# Designing a minibinder against an Alteromonas YqcC family protein

The target is a YqcC family protein from Alteromonas, or possibly one domain of it. Its site comprises a long loop, a short exposed strand and the helical surface beside them.

Target sequence: MDQAMQLLNTLEQQLRHAGLWSQHAPVQGVDSHVPFAADIMPFQQWLQFVLLPRLRELCEQDKPLPSMAVAPAAEMYLPDETAIIDTLTQLDRLAAGTEHD

Starting binder, 93 residues: SSKLPKPYRQSIYNVKTKKGKRYEIRIAGVEQPKHVAVWAELKPEGSDELLMAYAYPVGKPDAKDEEEKEKLRKKGDKLILEVVREIAEKLNQ

Here is the predicted structure of the unmutated complex.
Amino acid sequence: MDQAMQLLNTLEQQLRHAGLWSQHAPVQGVDSHVPFAADIMPFQQWLQFVLLPRLRELCEQDKPLPSMAVAPAAEMYLPDETAIIDTLTQLDRLAAGTEHD
Amino acid sequence: SSKLPKPYRQSIYNVKTKKGKRYEIRIAGVEQPKHVAVWAELKPEGSDELLMAYAYPVGKPDAKDEEEKEKLRKKGDKLILEVVREIAEKLNQ
């Protein structure tokens, strides 16, 4: 999981550099009915408050990453953030390579 | 104001595997001016634990008018069913 944790740290730094890192968590208690919580938060906040904490938890527990293909969503909503897209593409590939029975 | 995506279709599928495990598939067709996508998440029933997260583009991002966009939405509706089947099959492996 050293490679996965390095990508997660890189993603955080890229979000901060792009000015996409928020100081405030999303409103607690609002249940989302849409994937990526798209009805209640911008995509970059889903990355910050949902994806990154979940993936860090798995890495710390030495568990495989979830099955994911998140980079295409970043292409849709952050098309000019090529570094973020590339990091998410690498995460998607790494998650596919760690899939187990 | 936030530029949140606007889903044109959203559904929740409850899946019970042969082993008795229960899951929710949250899936949506979402649109932008020139393109459509299908987004999906998998979670255990009653939990916020993210087990799968997918974004599937539908066709090329080059719809020029509402007629072409509607064709993409229809293709997205078919893709929604395919994605639900694929996730359910993986859950039963």

The binder's fourth strand pairs with the target strand at S67 and A69. Its sheet covers target P35 and F36 in the loop and P72, A73, M76 and Y77 on a helix, while its N-terminal loop reaches target M41 and P42. All structures and effects on binding here are a computational model's presumably reasonable guesses, not measurements. Each trial modifies the working design, meaning the best design so far.

Trial 1. Y54K replaces a tyrosine on the binder's fourth strand that hydrogen-bonds to target S67 and lies along S67, M68 and A69. Under this variant, interaction with the target is predicted to be favoured, and Y54K enters the working design. Lysine makes the same contacts, so they do not explain the gain. Perhaps a flexible chain sits more easily beside the paired strands than a rigid ring.

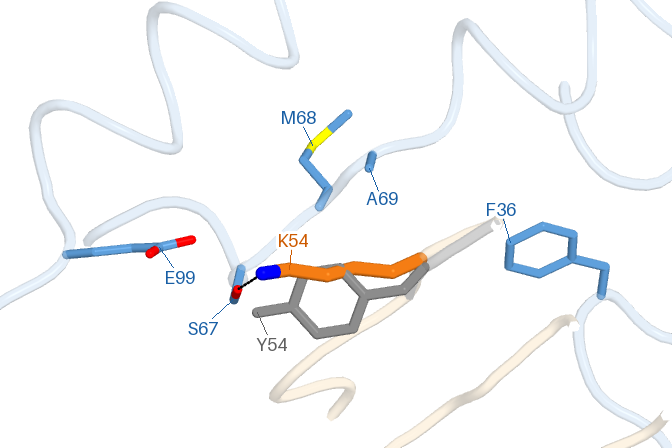
Y54K beside target S67, M68 and A69, with the old side chain gray, the new one orange and target residues blue. The close-ups each come from a single predicted structure, whose polar contacts are dashed; the description keeps to bonds found in a majority of the models.

Trial 2. L50E+M52H changes a binder loop leucine that grazes target R54 and P66, and a fourth-strand methionine that rests on target S67. The pair probably impairs binding severely, according to the prediction, and is dropped. The model finds no reliable placement for the binder, so there are no new contacts to inspect. Two more polar side chains may unsettle the approach to the strand pairing.

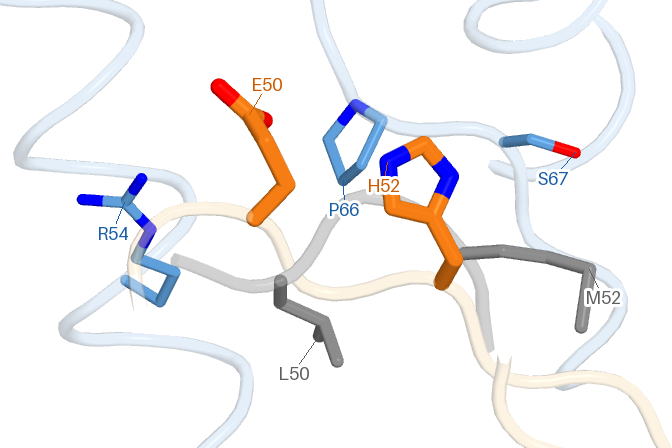
L50E+M52H near target R54, P66 and S67.

Trial 3. E49W+P57Y alters a binder loop glutamate that brushes target R54, and a fourth-strand proline that sits against target P72. Should it be adopted, the target is expected to be held far more weakly, so the working design stands. Again the binding geometry is uncertain. Large rings at either end of the strand could disturb the fold or the docking, and either change might be responsible.

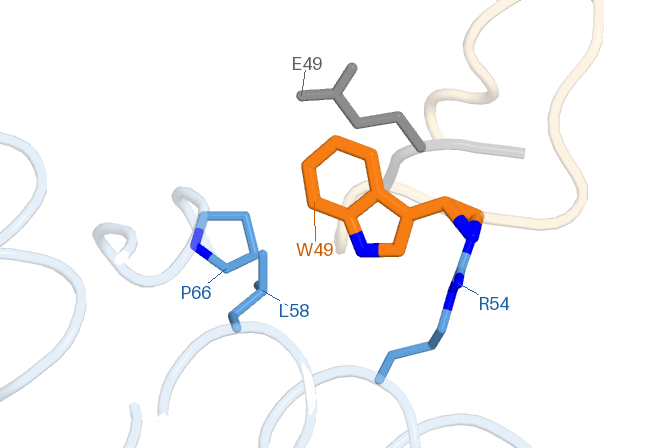
E49W near target R54, L58 and P66.

Trial 4. S2N+W39L changes a serine near the binder's N terminus, just within reach of target Q44, and a third-strand tryptophan spanning target P35, F36, A38, A73 and Y77. Against the working design, this variant wins on predicted affinity by a wide margin, and both changes are carried forward. N2 has no lasting contact, and L39 touches only target P35 and F36. Binder P7 and R26 gain packing on target V34 and H33 respectively, while binder P5 leaves A38 and Y77 and binder A55 leaves F36. The smaller leucine plausibly lets the target loop settle against the sheet, though its effect is not separated from that of S2N.

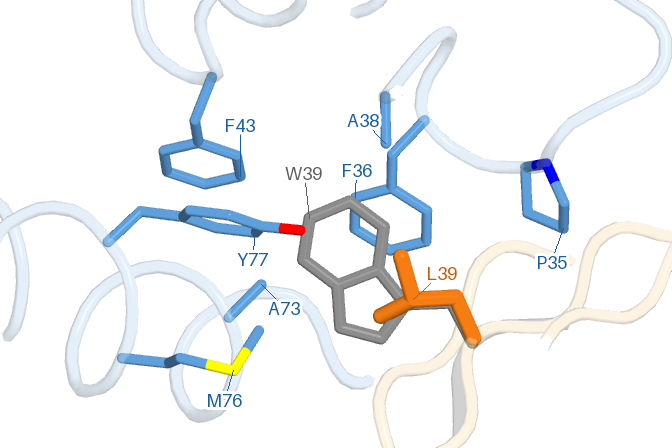
W39L among target P35, F36, A38, A73 and Y77.

Trial 5. In E41Y+M52F, the binder's third-strand glutamate starts out against target P35 and F36, hydrogen-bonded to the F36 backbone, and the methionine against target S67. Under this variant, the modelled interaction is strongly disfavoured, and neither change is kept. Y41 retains those contacts and adds packing and a hydrogen bond to target W46, while F52 still meets S67. However, binder A28 loses target P35 and binder A53 loses W46, suggesting that the added bulk props the surfaces apart.

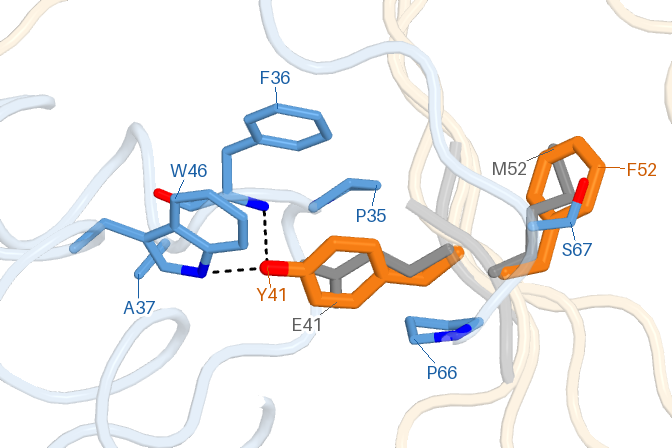
E41Y+M52F with target P35, F36, W46 and S67.

Trial 6. Q32V+A37W acts opposite the target helix, where binder Q32, on the second strand, touches M76 and Y77, and binder A37, on the third, touches M76. The prediction is that this greatly impairs binding, and it is set aside. V32 keeps only M76, while W37 reaches target P72 as well as M76. Binder P5 and V30 gain helix contacts, but binder L4 loses target I40, M41 and P42. The tryptophan may shift the binder at the expense of its hold on the loop.

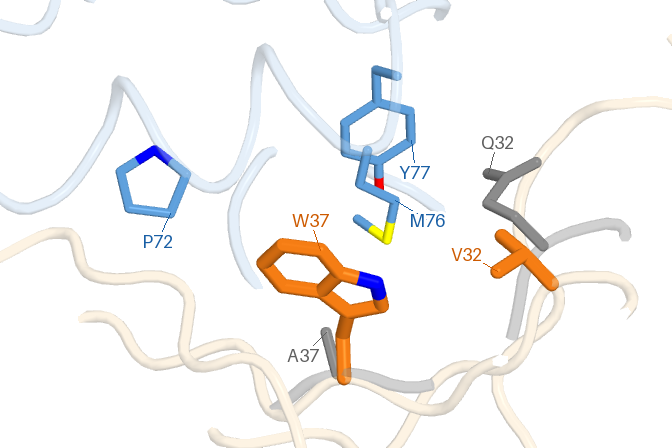
Q32V+A37W facing target P72, M76 and Y77.

Trial 7. P7T+A37E replaces the binder loop proline lying on target V34 and the alanine beside target M76. Should the pair be adopted, the computed hold on the target will be weaker, so it is left out. T7 hardly reaches V34 and E37 stays against M76, while binder N2 gains a hydrogen bond to target Q44 and binder P5 meets Y77. A carboxylate against methionine could be costly, as could losing the proline's packing and rigidity.

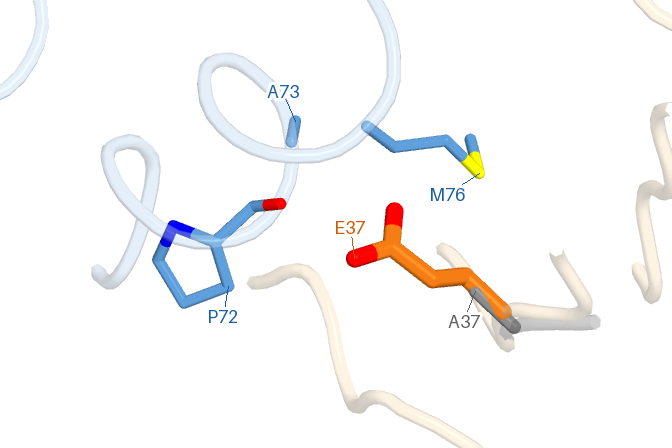
A37E beside target P72, A73 and M76.

Trial 8. E41D+K54F shortens the glutamate bonded to the target F36 backbone and replaces the lysine bonded to target S67. Against the working design, the variant loses on predicted affinity and is discarded. Both hydrogen bonds disappear: D41 touches only target P35, although F54 still lies along the target strand. Binder L50 gains contacts with target W46 and R54, but binder L51 loses its backbone bond to S67 and binder R26 its salt bridge to D31. Aspartate may be too short, and a ring at 54 may again be unhelpful.

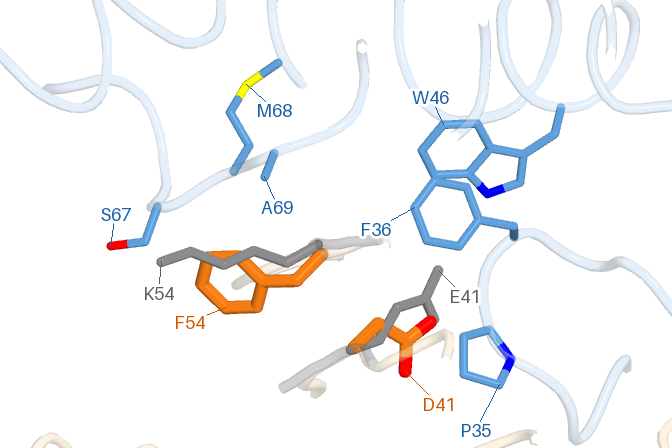
E41D+K54F with target P35, F36, S67, M68 and A69.

Trial 9. K43Y changes a third-strand binder lysine that only skims target D31. Under this variant, the predicted interaction is essentially unaffected, and the lysine stays. The tyrosine finds no consistent partner. Binder R26 loses its salt bridge to D31 and binder E41 its packing on target F36, which suggests that neither contact is decisive.

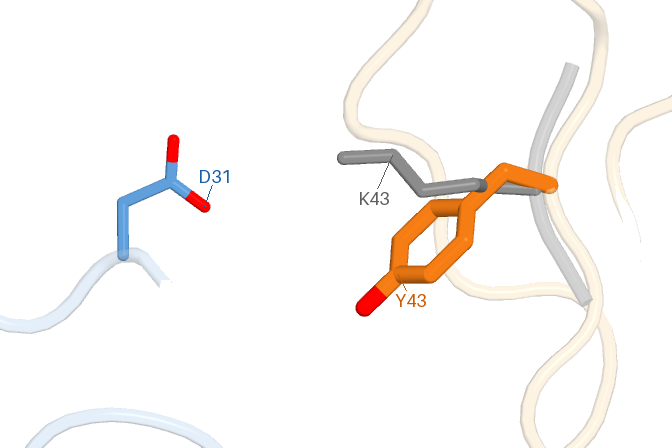
K43Y near target D31.

Trial 10. A28G+K54E removes a second-strand methyl group resting on target P35 and reverses the charge alongside target S67, M68 and A69. It probably makes little difference to binding, as modelled, and is not taken up. G28 scarcely meets P35, while E54 keeps the S67 hydrogen bond and packing on M68 and A69. A positive charge at 54 seems unnecessary, although new contacts from binder P5 and P7 could mask a cost.

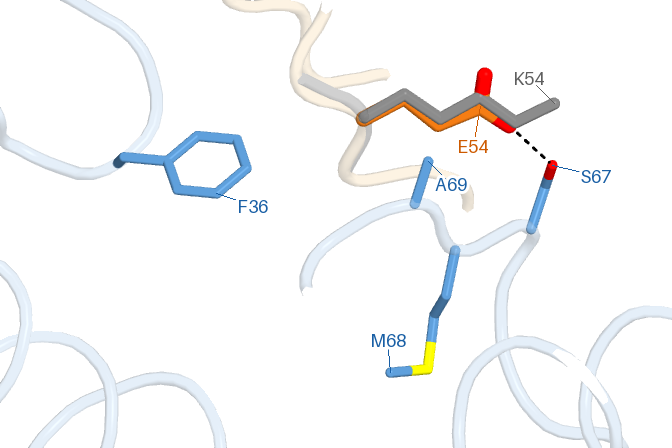
K54E beside target F36, S67, M68 and A69.

Trial 11. Q32Y replaces the binder glutamine lying against target M76 and Y77. Should it be adopted, the target is expected to be held about as tightly, so the working design is unchanged. The tyrosine makes only glancing contact with Y77. Giving up the glutamine's packing so cheaply implies that this edge of the interface contributes little.

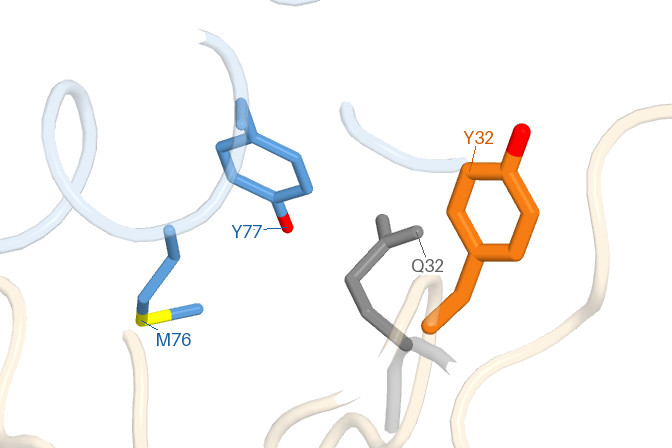
Q32Y opposite target M76 and Y77.

Trial 12. R26H+Y56F changes a second-strand arginine that forms a salt bridge with target D31, bonds to the S32 backbone and leans on H33 and P35, plus a fourth-strand tyrosine without a regular target contact. Against the working design, it roughly ties on computed affinity and is not retained. H26 lies against target H33 and bonds to its backbone, while F56 remains out of contact. One polar attachment to the loop may substitute for another.

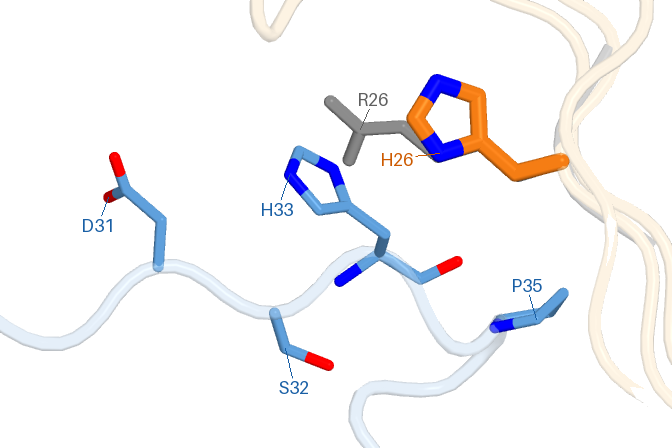
R26H beside target D31, S32, H33 and P35.

Trial 13. P7A+A55L changes the proline on target V34 and a fourth-strand alanine that pairs with the target A69 backbone and faces P72 and A73. Under this variant, interaction is predicted to be heavily disfavoured, and it is rejected. A7 almost loses V34. L55 keeps the alanine's contacts, but binder R26, A28 and P57 lose packing on target H33, P35 and P72 respectively. Leucine may act as a wedge, though the missing proline could also contribute.

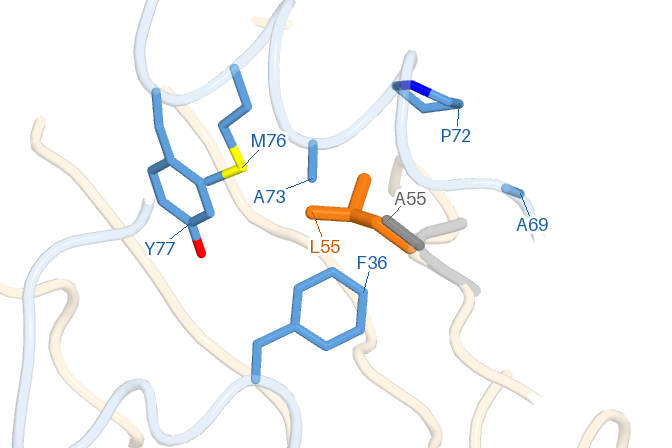
A55L among target F36, A69, P72 and A73.

Trial 14. E49D+K54A shortens a binder loop glutamate, now without a stable contact, and trims the lysine running along target S67 to A69. The pair is predicted to make no real difference to binding and is passed over. D49 forms a salt bridge with target R54, while A54 touches only A69. Either the side-chain bond to S67 matters little or the new bridge offsets its loss.

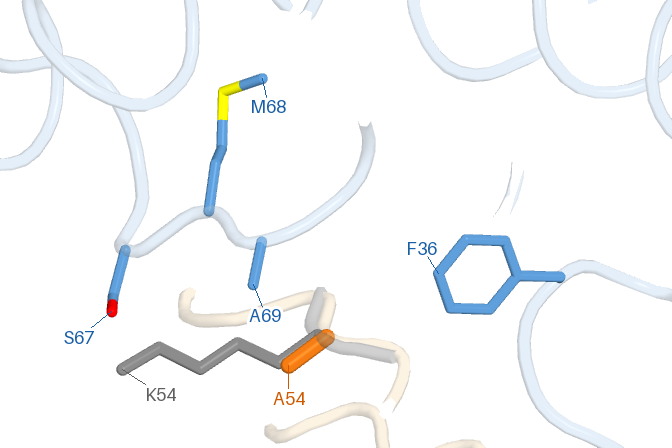
K54A next to target S67, M68 and A69.

Trial 15. K54L changes that lysine alone, with its bond to target S67 and its packing along the strand. Should it be adopted, the modelled hold on the target will be much the same, so K54 remains. Leucine touches target M68 and A69 without the hydrogen bond. The gain in trial 1 therefore seems to owe more to removing tyrosine than to anything specific to lysine.

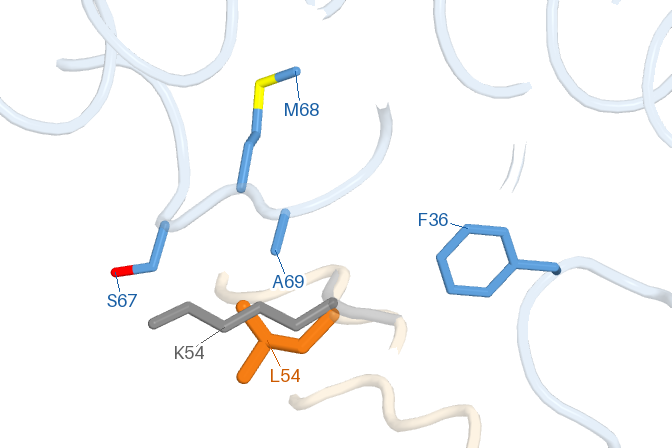
K54L alongside target S67, M68 and A69.

Trial 16. H35N replaces a third-strand binder histidine resting on target M76. Against the working design, the variant is about level on predicted affinity and is not carried forward. Asparagine still meets M76, although binder L4 slips off target P42. The ring appears dispensable here.

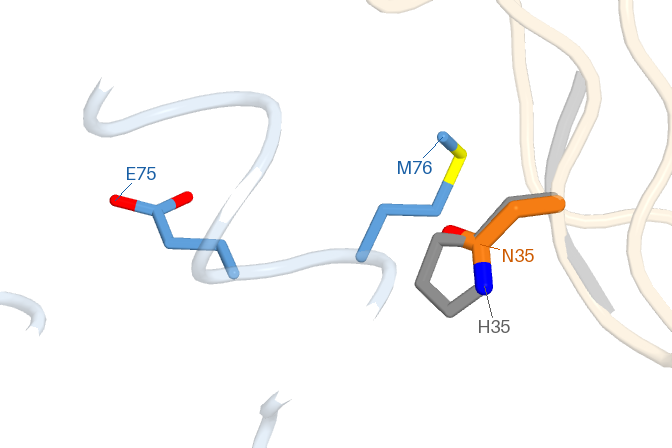
H35N near target E75 and M76.

Trial 17. M52Y changes the binder methionine that lies against target S67. Under this variant, the computed interaction is practically unaffected, and methionine is kept. Tyrosine preserves the contact, and binder A55 regains target F36. Since a ring is tolerated here, E41Y becomes the likelier source of the loss in trial 5.

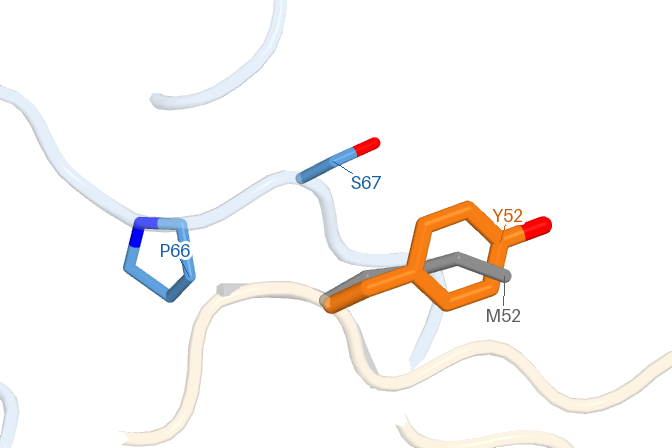
M52Y beside target P66 and S67.

Trial 18. L4E+A53V changes the binder loop leucine covering target D39 to P42, and a fourth-strand alanine that touches target F36 and W46 while pairing with S67 and A69. By the prediction, it probably leaves binding about the same, and the working design stands. Both new residues keep these contacts, with some packing rearranged elsewhere. Position 4 is presumably exposed enough for a charge, and position 53 roomy enough for valine.

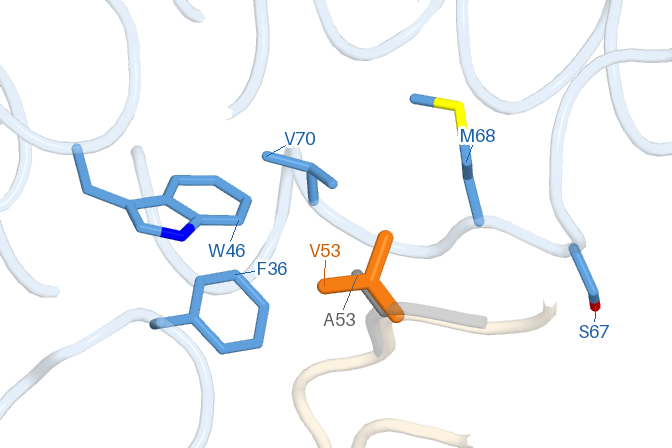
A53V among target F36, W46, S67 and M68.

The best design overall is S2N+W39L+Y54K, with a confidently modelled interface and far better predicted binding than the start.

Final sequence: SNKLPKPYRQSIYNVKTKKGKRYEIRIAGVEQPKHVAVLAELKPEGSDELLMAKAYPVGKPDAKDEEEKEKLRKKGDKLILEVVREIAEKLNQ

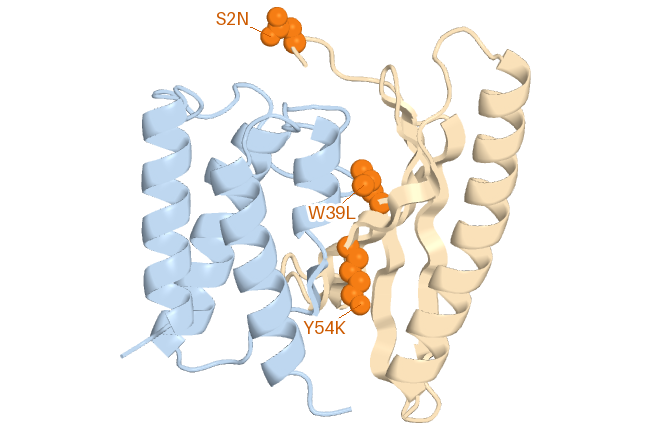
The whole final complex, with the target pale blue, the binder pale orange and side chains that differ from the start as orange spheres.

The predictions favour a binder that pairs its backbone at 51, 53 and 55 with target S67 and A69 and fits closely around target P35 and F36. That fit uses leucine at binder 39, a glutamate at 41 long enough to reach the F36 backbone, and alanine or valine at 53. Alanines at binder 37 and 55 suit the target helix, and prolines at 7 and 57 are worth keeping, although all these preferences come from paired changes. At binder 54 the predictions prefer a non-aromatic side chain, with little regard to charge, and at 26 either arginine or histidine can bond to the target loop. Binder positions 4, 32, 35 and 43 tolerate the replacements tried.

The predictions argue against combinations that put bulk at binder 37, 41 or 55, a charge against target M76, polar residues at both 50 and 52, or large rings at both 49 and 57. On this surface they appear to reward a snug fit of modest side chains over the extra contacts that larger ones can make.